# Varying a nanobody against ribosomal protein uL24

The target, large ribosomal subunit protein uL24 from Francisella tularensis subsp. holarctica: MNRLKKGDDVIVIAGKDKGRRGVVKSFAKGGSLVLVEGINIVKKHIKPNPNRGIEGGVVEKELPVDASNVAIFNPATEKADRVGYKFVDEKKVRYFKSNGELVDL

The starting nanobody: EVQLLESGGGEVQPGGSLRLSCAASGFTLSRAAMSWYRQAPGKQREWVSVIFTDGDTYYAESVKGRFTISRDNAKNTLYLQMSSLRAEDTAVYYCAKIGIYYDGNVPYWGQGTLVTVKP

The predicted pose of the binder on its target:
């Protein structure tokens, strides 16, 4: 079950961007990959195409990372945290496991 | 209609104790996630504590070990027992019912009760 959502403030806990924070933009591969603002940036060469007015050059592109390499960021503790669930009238409510504060207010 | 009515605030010396109450009507308190929040003058409202429907409780680090959230389901009333009070606990305390929606959660607030811890 994917406990992260679009718009979550996350921190990278493994890999080349470890320690960096960003906002979740989207998910891929059934939620196993996550696109995070400013994370896993690669350079892509765009080929010139004068017929279409495309000048070409180098652009930066964000690529998804493994969802297991990111964790929700708890602003109150300033640390990586986990999302827990509680059920209220058969609806899920997300909370920060470290301190119990609700994620979605 | 959801109504939350806080009481029990007042002036207290440092190290003192108070018990806040929040009488709820228009819903069954035990079927809701209930929270306390507080707002000191000139500051943003901050979370203090929560009790979930399963009875699990959680506390902000600043009050852990000093405050206890509880409820009396027969009286439909939420409580906050405060002890070892400090000047920085001075605030208006709000009872909140957490409304659960598909696109987010929205607190329903009471009017608040003032707690003043003398310097």
């Amino acid at each position: 079950m994917n406990r992260l959502k679009k718009g979550d403030d996350v921190i990278v806990i493994a890999g080349k961007d470890k320690g960096r924070r960003g906002v979740v933009k989207s998910f891929a591969k059934g939620g196993s990959l996550v696109l995070v603002e400013g994370i896993n940036i690669v350079k892509k060469h765009i080929k010139p195409n004068p017929n279409r007015g495309i000048e070409g050059g180098v652009v930066e592109k964000e690529l998804p990372v493994d969802a297991s390499n990111v964790a929700i960021f708890n602003p109150a503790t300033e640390k990586a945290d986990r999302v827990g669930y509680k059920f209220v009238d058969e609806k899920k409510v997300r909370y920060f496991k470290s301190n119990g504060e609700l994620v979605d207010l | 209609e959801v109504q939350l009515l806080e009481s029990g605030g007042g002036e207290v010396q440092p190290g003192g104790s108070l018990r806040l109450s929040c009488a709820a009507s228009g819903f069954t308190l035990s079927r809701a996630a209930m929270s306390w929040y507080r707002q000191a003058p000139g500051k943003q409202r901050e979370w203090v504590s929560v009790i979930f429907t399963d009875g699990d409780t959680y506390y902000a680090e600043s009050v852990k070990g000093r405050f206890t959230i509880s409820r009396d389901n027969a009286k439909n009333t939420l409580y906050l027992q405060m002890s070892s009070l400090r000047a920085e606990d001075t605030a208006v305390y709000y009872c909140a019912k957490i409304g659960i929606y598909y696109d987010g959660n929205v607190p329903y607030w009471g009017q608040g009760t003032l707690v003043t811890v003398k310097p």

The target site consists of strand residues Lys86, Phe87, Val88, Lys91, Val93 and Tyr95, and loop residues Asp89, Asn99, Gly100, Glu101, Leu102, Asp104 and Leu105. The nanobody meets it with its three binding loops, CDR1 to CDR3, and part of its framework.

Numbering is sequential along each chain, with no antibody scheme. Below, residues belong to the binder unless marked as the target's. All structures and outcomes here are computed, and none is measured.

## Variant 1

Q: How does binding shift, if at all, with Arg31 to Thr, Thr53 to Phe and Asn105 to Asp? On the target, Arg31 forms a salt bridge with Asp89, Thr53 touches Val88 and hydrogen-bonds to the Phe87 backbone, and Asn105 bonds to the Asp104 backbone.

A: Predicted binding shifts downward, and the start remains the running best. Lost polar contacts may contribute, but the changes cannot be separated here.

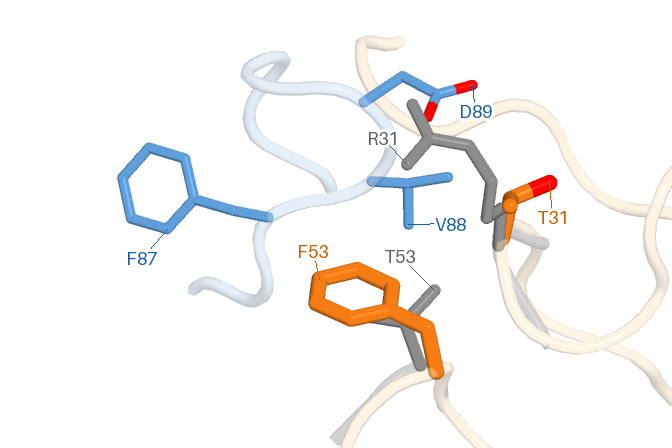
Thr53 to Phe and Arg31 to Thr, overlaid on the earlier pose, with old side chains gray, new ones orange, and target Phe87, Val88 and Asp89 blue. Here and below, any dashes link polar atoms that lie close in one sampled model; the text goes by what most predictions agree on, which may be fewer bonds.

## Variant 2

Q: Phe52 in CDR2 rests against target Lys86, Tyr95 and Leu102. Is binding impaired by Phe52 to Glu?

A: Yes, predicted binding is impaired. No reliable pose emerges, but a carboxylate is probably a poor substitute for a ring covering nonpolar surface, even with a lysine nearby.

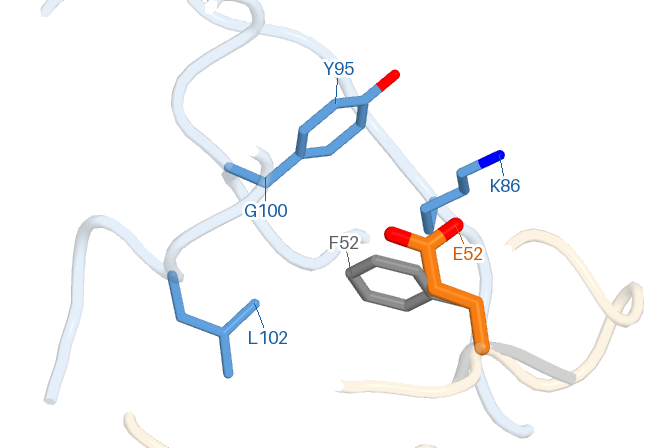
Phe52 to Glu, overlaid on the earlier pose beside target Lys86, Tyr95 and Leu102.

## Variant 3

Q: Do Arg31 to Met, Phe52 to His, Thr53 to Phe and Asn105 to Arg leave affinity intact? The old residues' partners include target Asp89, Leu102, Phe87 and Asp104, respectively.

A: No, predicted affinity drops. Contacts in all three loops are altered together, so no single change can be blamed.

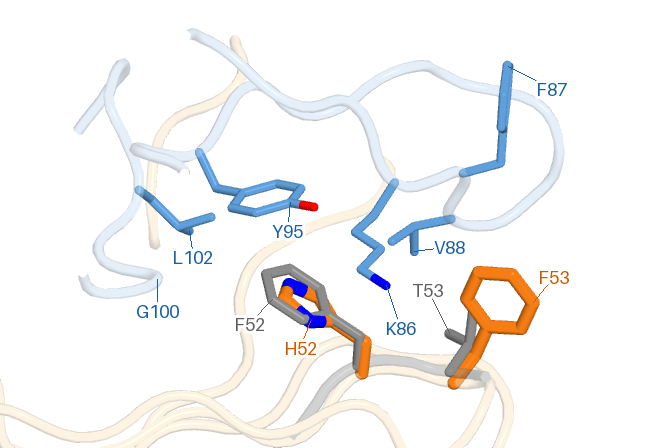
Phe52 to His and Thr53 to Phe, overlaid on the earlier pose near target Lys86, Phe87, Val88 and Leu102.

## Variant 4

Q: Thr53 bonds to the backbone of target Phe87 and touches target Val88. Which way, if any, does binding shift with Thr53 to Phe alone?

A: It shifts downward in the prediction. Phenylalanine has no hydroxyl and may be too bulky so near the target strand. This change may also have hurt variants 1 and 3.

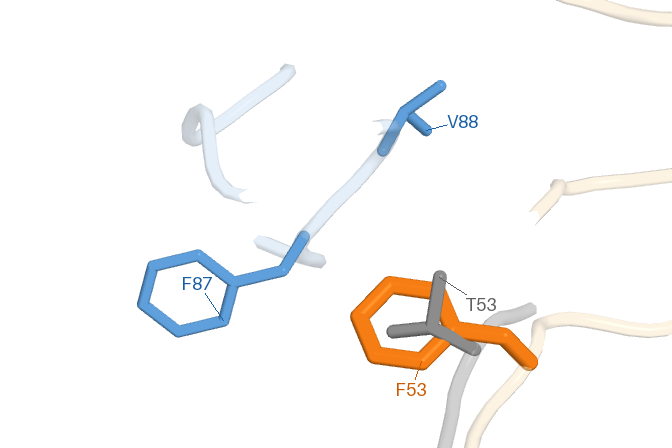
Thr53 to Phe beside target Phe87 and Val88.

## Variant 5

Q: Is binding impaired by Leu29 to Ile, Thr53 to Ser, Asp56 to Gln and Gly104 to Arg? Leu29 and Gly104 make no lasting contact, Thr53 meets target Phe87 and Val88, and Asp56 pairs with target Lys86.

A: Not at all; predicted binding is enhanced, and this becomes the running best. Ser53 keeps the backbone bond, while Gln56 hydrogen-bonds to target Lys86. Arg104 forms a salt bridge with target Asp104 and bonds to the backbone of target Lys6, though it approaches the like charge of target Arg94.

Elsewhere, Tyr37 reaches target Leu105, Asn105 bonds to the backbone of target Arg94 and Val103, and Ile100 leaves target Val88. Arginine's reach plausibly helps, but its share is not isolated.

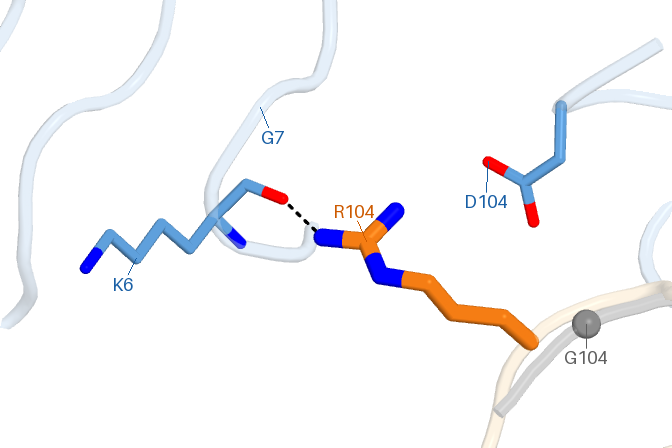
Gly104 to Arg beside target Lys6, Gly7 and Asp104.

## Variant 6

Q: Ile100 in CDR3 lies against target Lys91, Lys92 and Val93. Does Ile100 to Asp leave affinity intact?

A: No, predicted affinity drops sharply. Lysines have long nonpolar stems, and these, with the valine, probably suit a hydrocarbon neighbor better than a short acid.

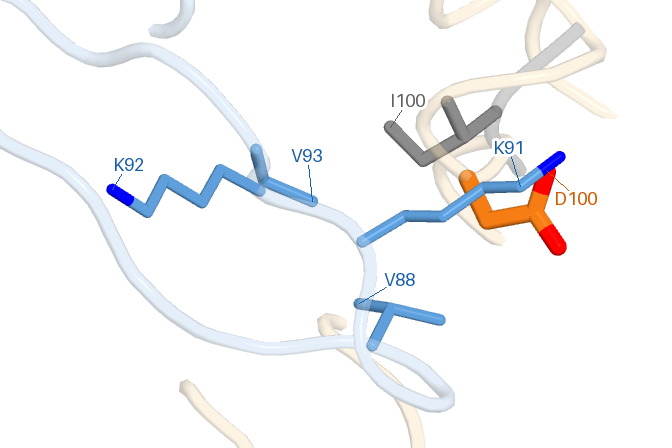
Ile100 to Asp, overlaid on the earlier pose among target Val88, Lys91, Lys92 and Val93.

## Variant 7

Q: Gln56 hydrogen-bonds to target Lys86. Can you tell me how binding shifts, if at all, with Gln56 to Glu?

A: Predicted binding doesn't appreciably shift, so Gln56 stays. Glutamate makes a salt bridge with the same lysine, but the cost of taking water from the charges may offset their attraction.

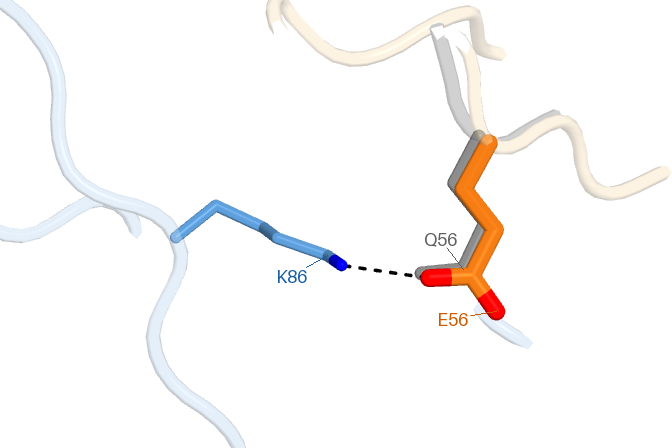
Gln56 to Glu beside target Lys86.

## Variant 8

Q: Is binding impaired by Ser53 to Tyr, Tyr58 to His, Ile98 to Leu and Ile100 to Asn? Ser53 bonds to target Phe87, and Tyr58 covers target Tyr95, Asn99 and Gly100. Ile98 touches target Leu102 and Leu105, and Ile100 meets target Lys91 through Val93.

A: Yes, predicted binding is severely impaired. Bulk at 53 and polarity at 100 echo earlier losses, though the other changes could also contribute.

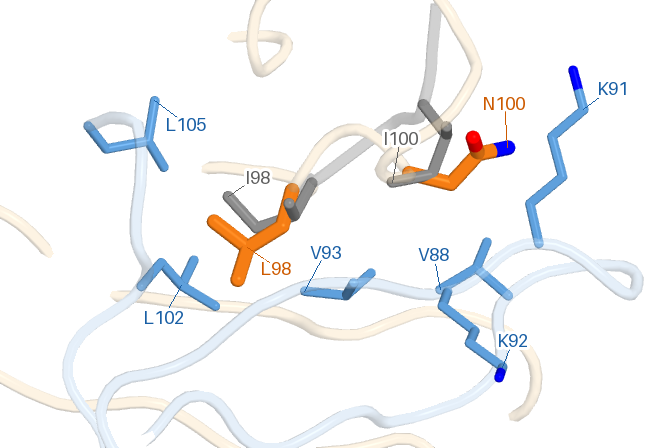
Ile98 to Leu and Ile100 to Asn, overlaid on the earlier pose near target Lys91, Val93, Leu102 and Leu105.

## Variant 9

Q: Does Ile100 to Pro, at the contact with target Lys91, Lys92 and Val93, leave affinity intact?

A: No, computed affinity drops. Being nonpolar seems insufficient here: proline has less reach than isoleucine and may bend the loop unfavorably.

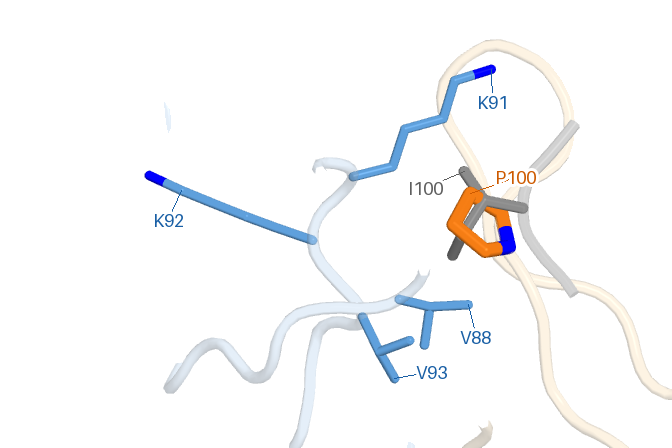
Ile100 to Pro, overlaid on the earlier pose among target Val88, Lys91, Lys92 and Val93.

## Variant 10

Q: Pro107 in CDR3 sits against target Leu105. How does binding shift, if at all, with Pro107 to Ala?

A: Predicted binding shifts far downward. The ring may both cover the leucine and hold CDR3 in shape, and alanine would do less of either.

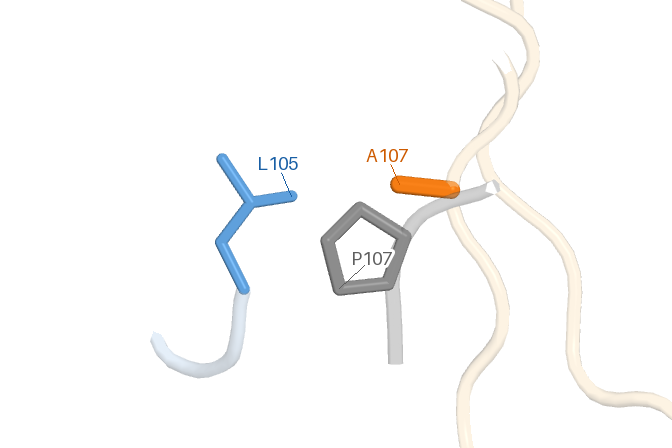
Pro107 to Ala beside target Leu105.

## Variant 11

Q: Is binding impaired by Arg31 to Asn, Asp54 to Ser, Tyr59 to Ile and Arg104 to Ile? The charged residues pair with target Asp89, Lys86 and Asp104, respectively, while Tyr59 only grazes target Asn99.

A: Yes, modelled binding is greatly impaired. Removing salt bridges across the interface is a likely cause, although their individual worth is unresolved.

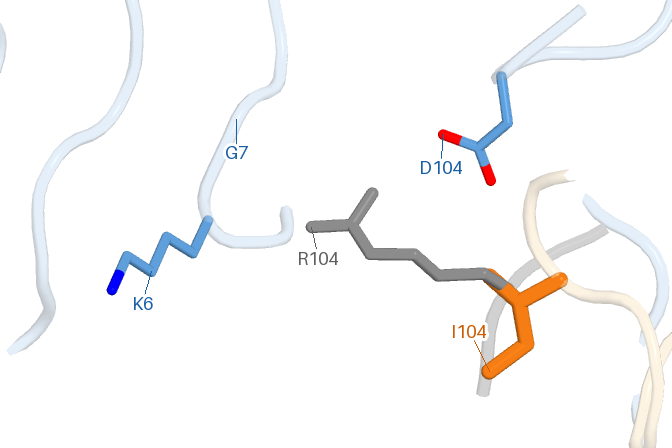
Arg104 to Ile, overlaid on the earlier pose near target Lys6, Gly7 and Asp104.

## Variant 12

Q: Arg104 engages target Asp104 and the backbone of target Lys6. Does Arg104 to Tyr leave affinity intact?

A: No, predicted affinity drops. Tyrosine cannot form the salt bridge, which suggests that arginine's polar contacts outweigh any repulsion from target Arg94.

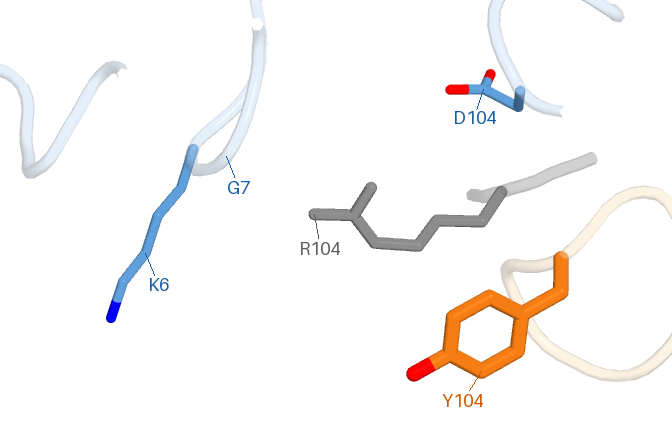
Arg104 to Tyr beside target Lys6, Gly7 and Asp104.

## Variant 13

Q: Does binding shift with Ile98 to Leu, Arg104 to Trp and Asn105 to Leu? Ile98 touches target Leu102 and Leu105, Arg104 pairs with target Asp104, and Asn105 bonds to the backbone of target Arg94 and Val103.

A: Predicted binding stays about level, and the running best is unchanged. The pose moves, however. Leu98 keeps only target Leu102, Trp104 finds no stable partner, and binder Leu105 meets target Val88, Leu102 and Leu105. Lys97 and Ile100 gain bonds to target Asp89, while Phe52, Asp54 and Ile100 each give up some packing. Gains and losses may cancel.

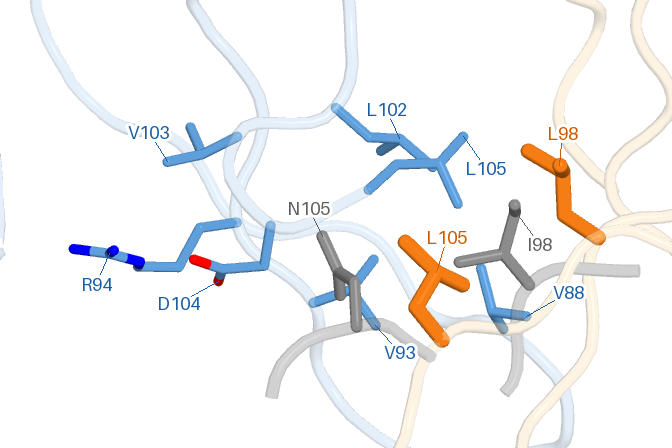
Asn105 to Leu and Ile98 to Leu near target Val88, Val93, Leu102 and Leu105.

## Variant 14

Q: Asn105 touches target Leu105 besides bonding to target Arg94 and Val103. Is binding impaired by Asn105 to Leu alone?

A: Not at all; predicted binding is enhanced, giving a new running best. The leucine settles against target Val88, Val93 and Asp104. Ile100 gains contact with target Val88 and Asp89, including a hydrogen bond from its backbone to the latter, while Tyr37, Phe52 and Asp54 lose some packing.

Covering the valines appears to be worth more than asparagine's hydrogen bonds. The other two changes in variant 13, taken together, probably masked this benefit.

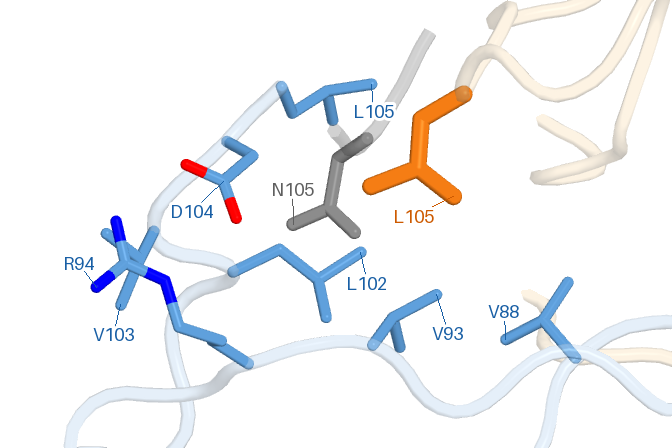
Asn105 to Leu among target Val88, Val93, Arg94, Val103 and Asp104.

## Variant 15

Q: Do Gln56 to Asp, Tyr59 to His and Gly99 to Tyr leave affinity intact? Gln56 bonds to target Lys86, Tyr59 grazes target Asn99, and Gly99 brushes target Val88 and Asp89.

A: No, predicted affinity actually increases, and all three changes join the running best. Asp56 recovers its packing and salt bridge with target Lys86. His59 and Tyr99 remain marginal contacts, and the Asp103 backbone loses a bond to target Lys91. The salt bridge may help, but Glu56 formed one without benefit, so the contacts do not fully explain the gain.

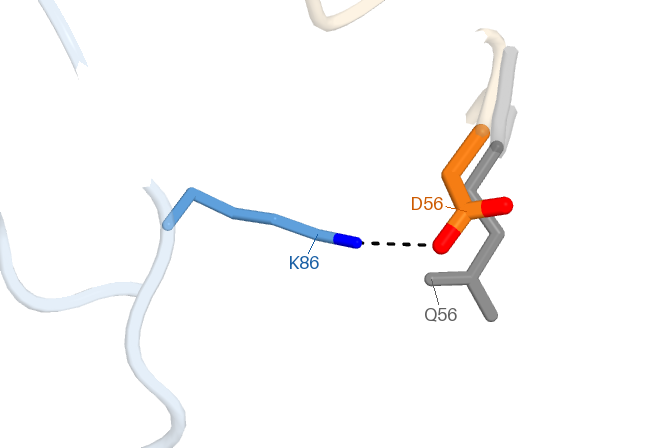
Gln56 to Asp beside target Lys86.

## Variant 16

Q: How does binding shift, if at all, with the binder changes Asp103 to Glu, Leu105 to Met and Val106 to Tyr? Asp103 pairs with target Lys91, and Val106 skims target Leu105. Binder Leu105 now contacts target Val88, Val93, Leu102, Asp104 and Leu105.

A: Computed binding shifts steeply downward. Glu103 loses the salt bridge, Met105 loses target Val88, and Tyr106 still makes little contact. Side-chain length and shape may matter even when charge or nonpolar character is kept, though no change is tested alone.

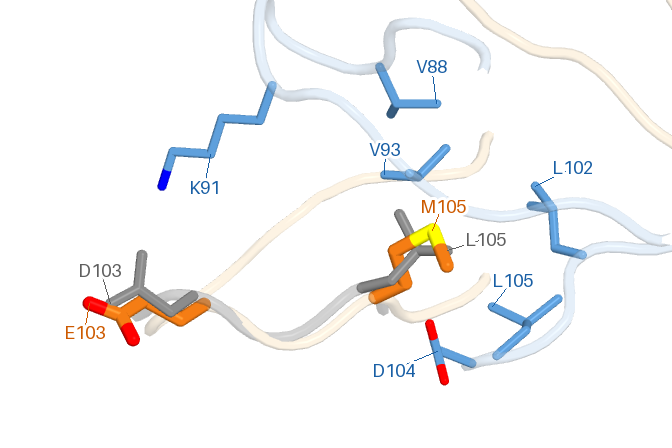
Binder Leu105 to Met and Asp103 to Glu near target Val88, Lys91, Val93 and Leu102.

## Variant 17

Q: Binder Leu105 sits among target Val88, Val93, Leu102, Asp104 and Leu105. Is binding impaired by Leu105 to His?

A: Yes, predicted binding is heavily impaired, and the leucine stays. The variant cannot be placed reliably, but a flat, polar ring probably fits this largely aliphatic patch poorly.

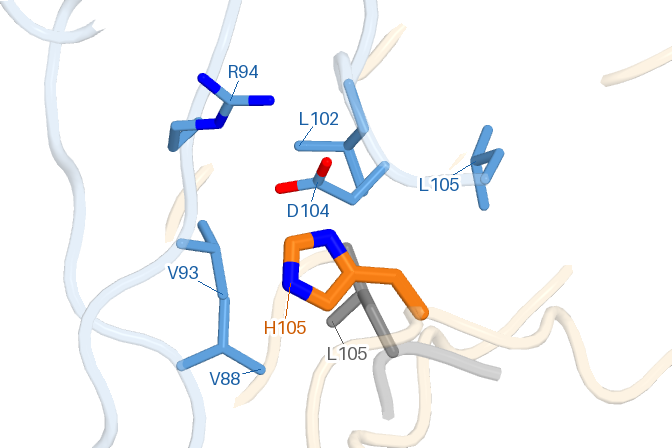
Binder Leu105 to His among target Val88, Val93, Leu102 and Leu105.

## What this target wants from a binder

The overall best is variant 15, predicted to bind far better than the start: EVQLLESGGGEVQPGGSLRLSCAASGFTISRAAMSWYRQAPGKQREWVSVIFSDGDTYHAESVKGRFTISRDNAKNTLYLQMSSLRAEDTAVYYCAKIYIYYDRLVPYWGQGTLVTVKP

It carries Leu29 to Ile, Thr53 to Ser, Tyr59 to His, Gly99 to Tyr, Gly104 to Arg and Asn105 to Leu. Position 56 is back to its original Asp.

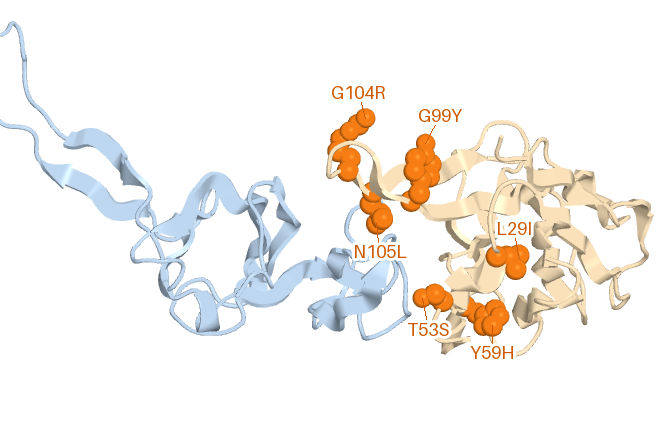
The whole final complex, with the target pale blue, the binder pale orange and side chains that differ from the start as orange spheres.

The predictions favor a nonpolar core, with binder Ile98, Ile100, Leu105 and Pro107 covering target Val88, Val93, Leu102 and Leu105. Aromatic residues extend it: Phe52 lies on target Lys86 and Leu102, Tyr58 on target Tyr95, Trp47 on target Asn99 through Glu101, and Tyr37 on target Leu105. Of these rings, only Phe52 is tested alone.

Around that core, they favor complementary charges, with Asp54 and Asp56 at target Lys86 and Asp103 at target Lys91, although position 56 also tolerates Gln or Glu. They prefer a small hydroxyl residue at 53 and Arg over Tyr at 104, though neither position is among the final model's main contacts.

They disfavor acids at 52 or 100, a large ring at 53, proline at 100, histidine at 105 and alanine at 107. A nearby target lysine is not reason enough to trade a nonpolar contact for a negative charge.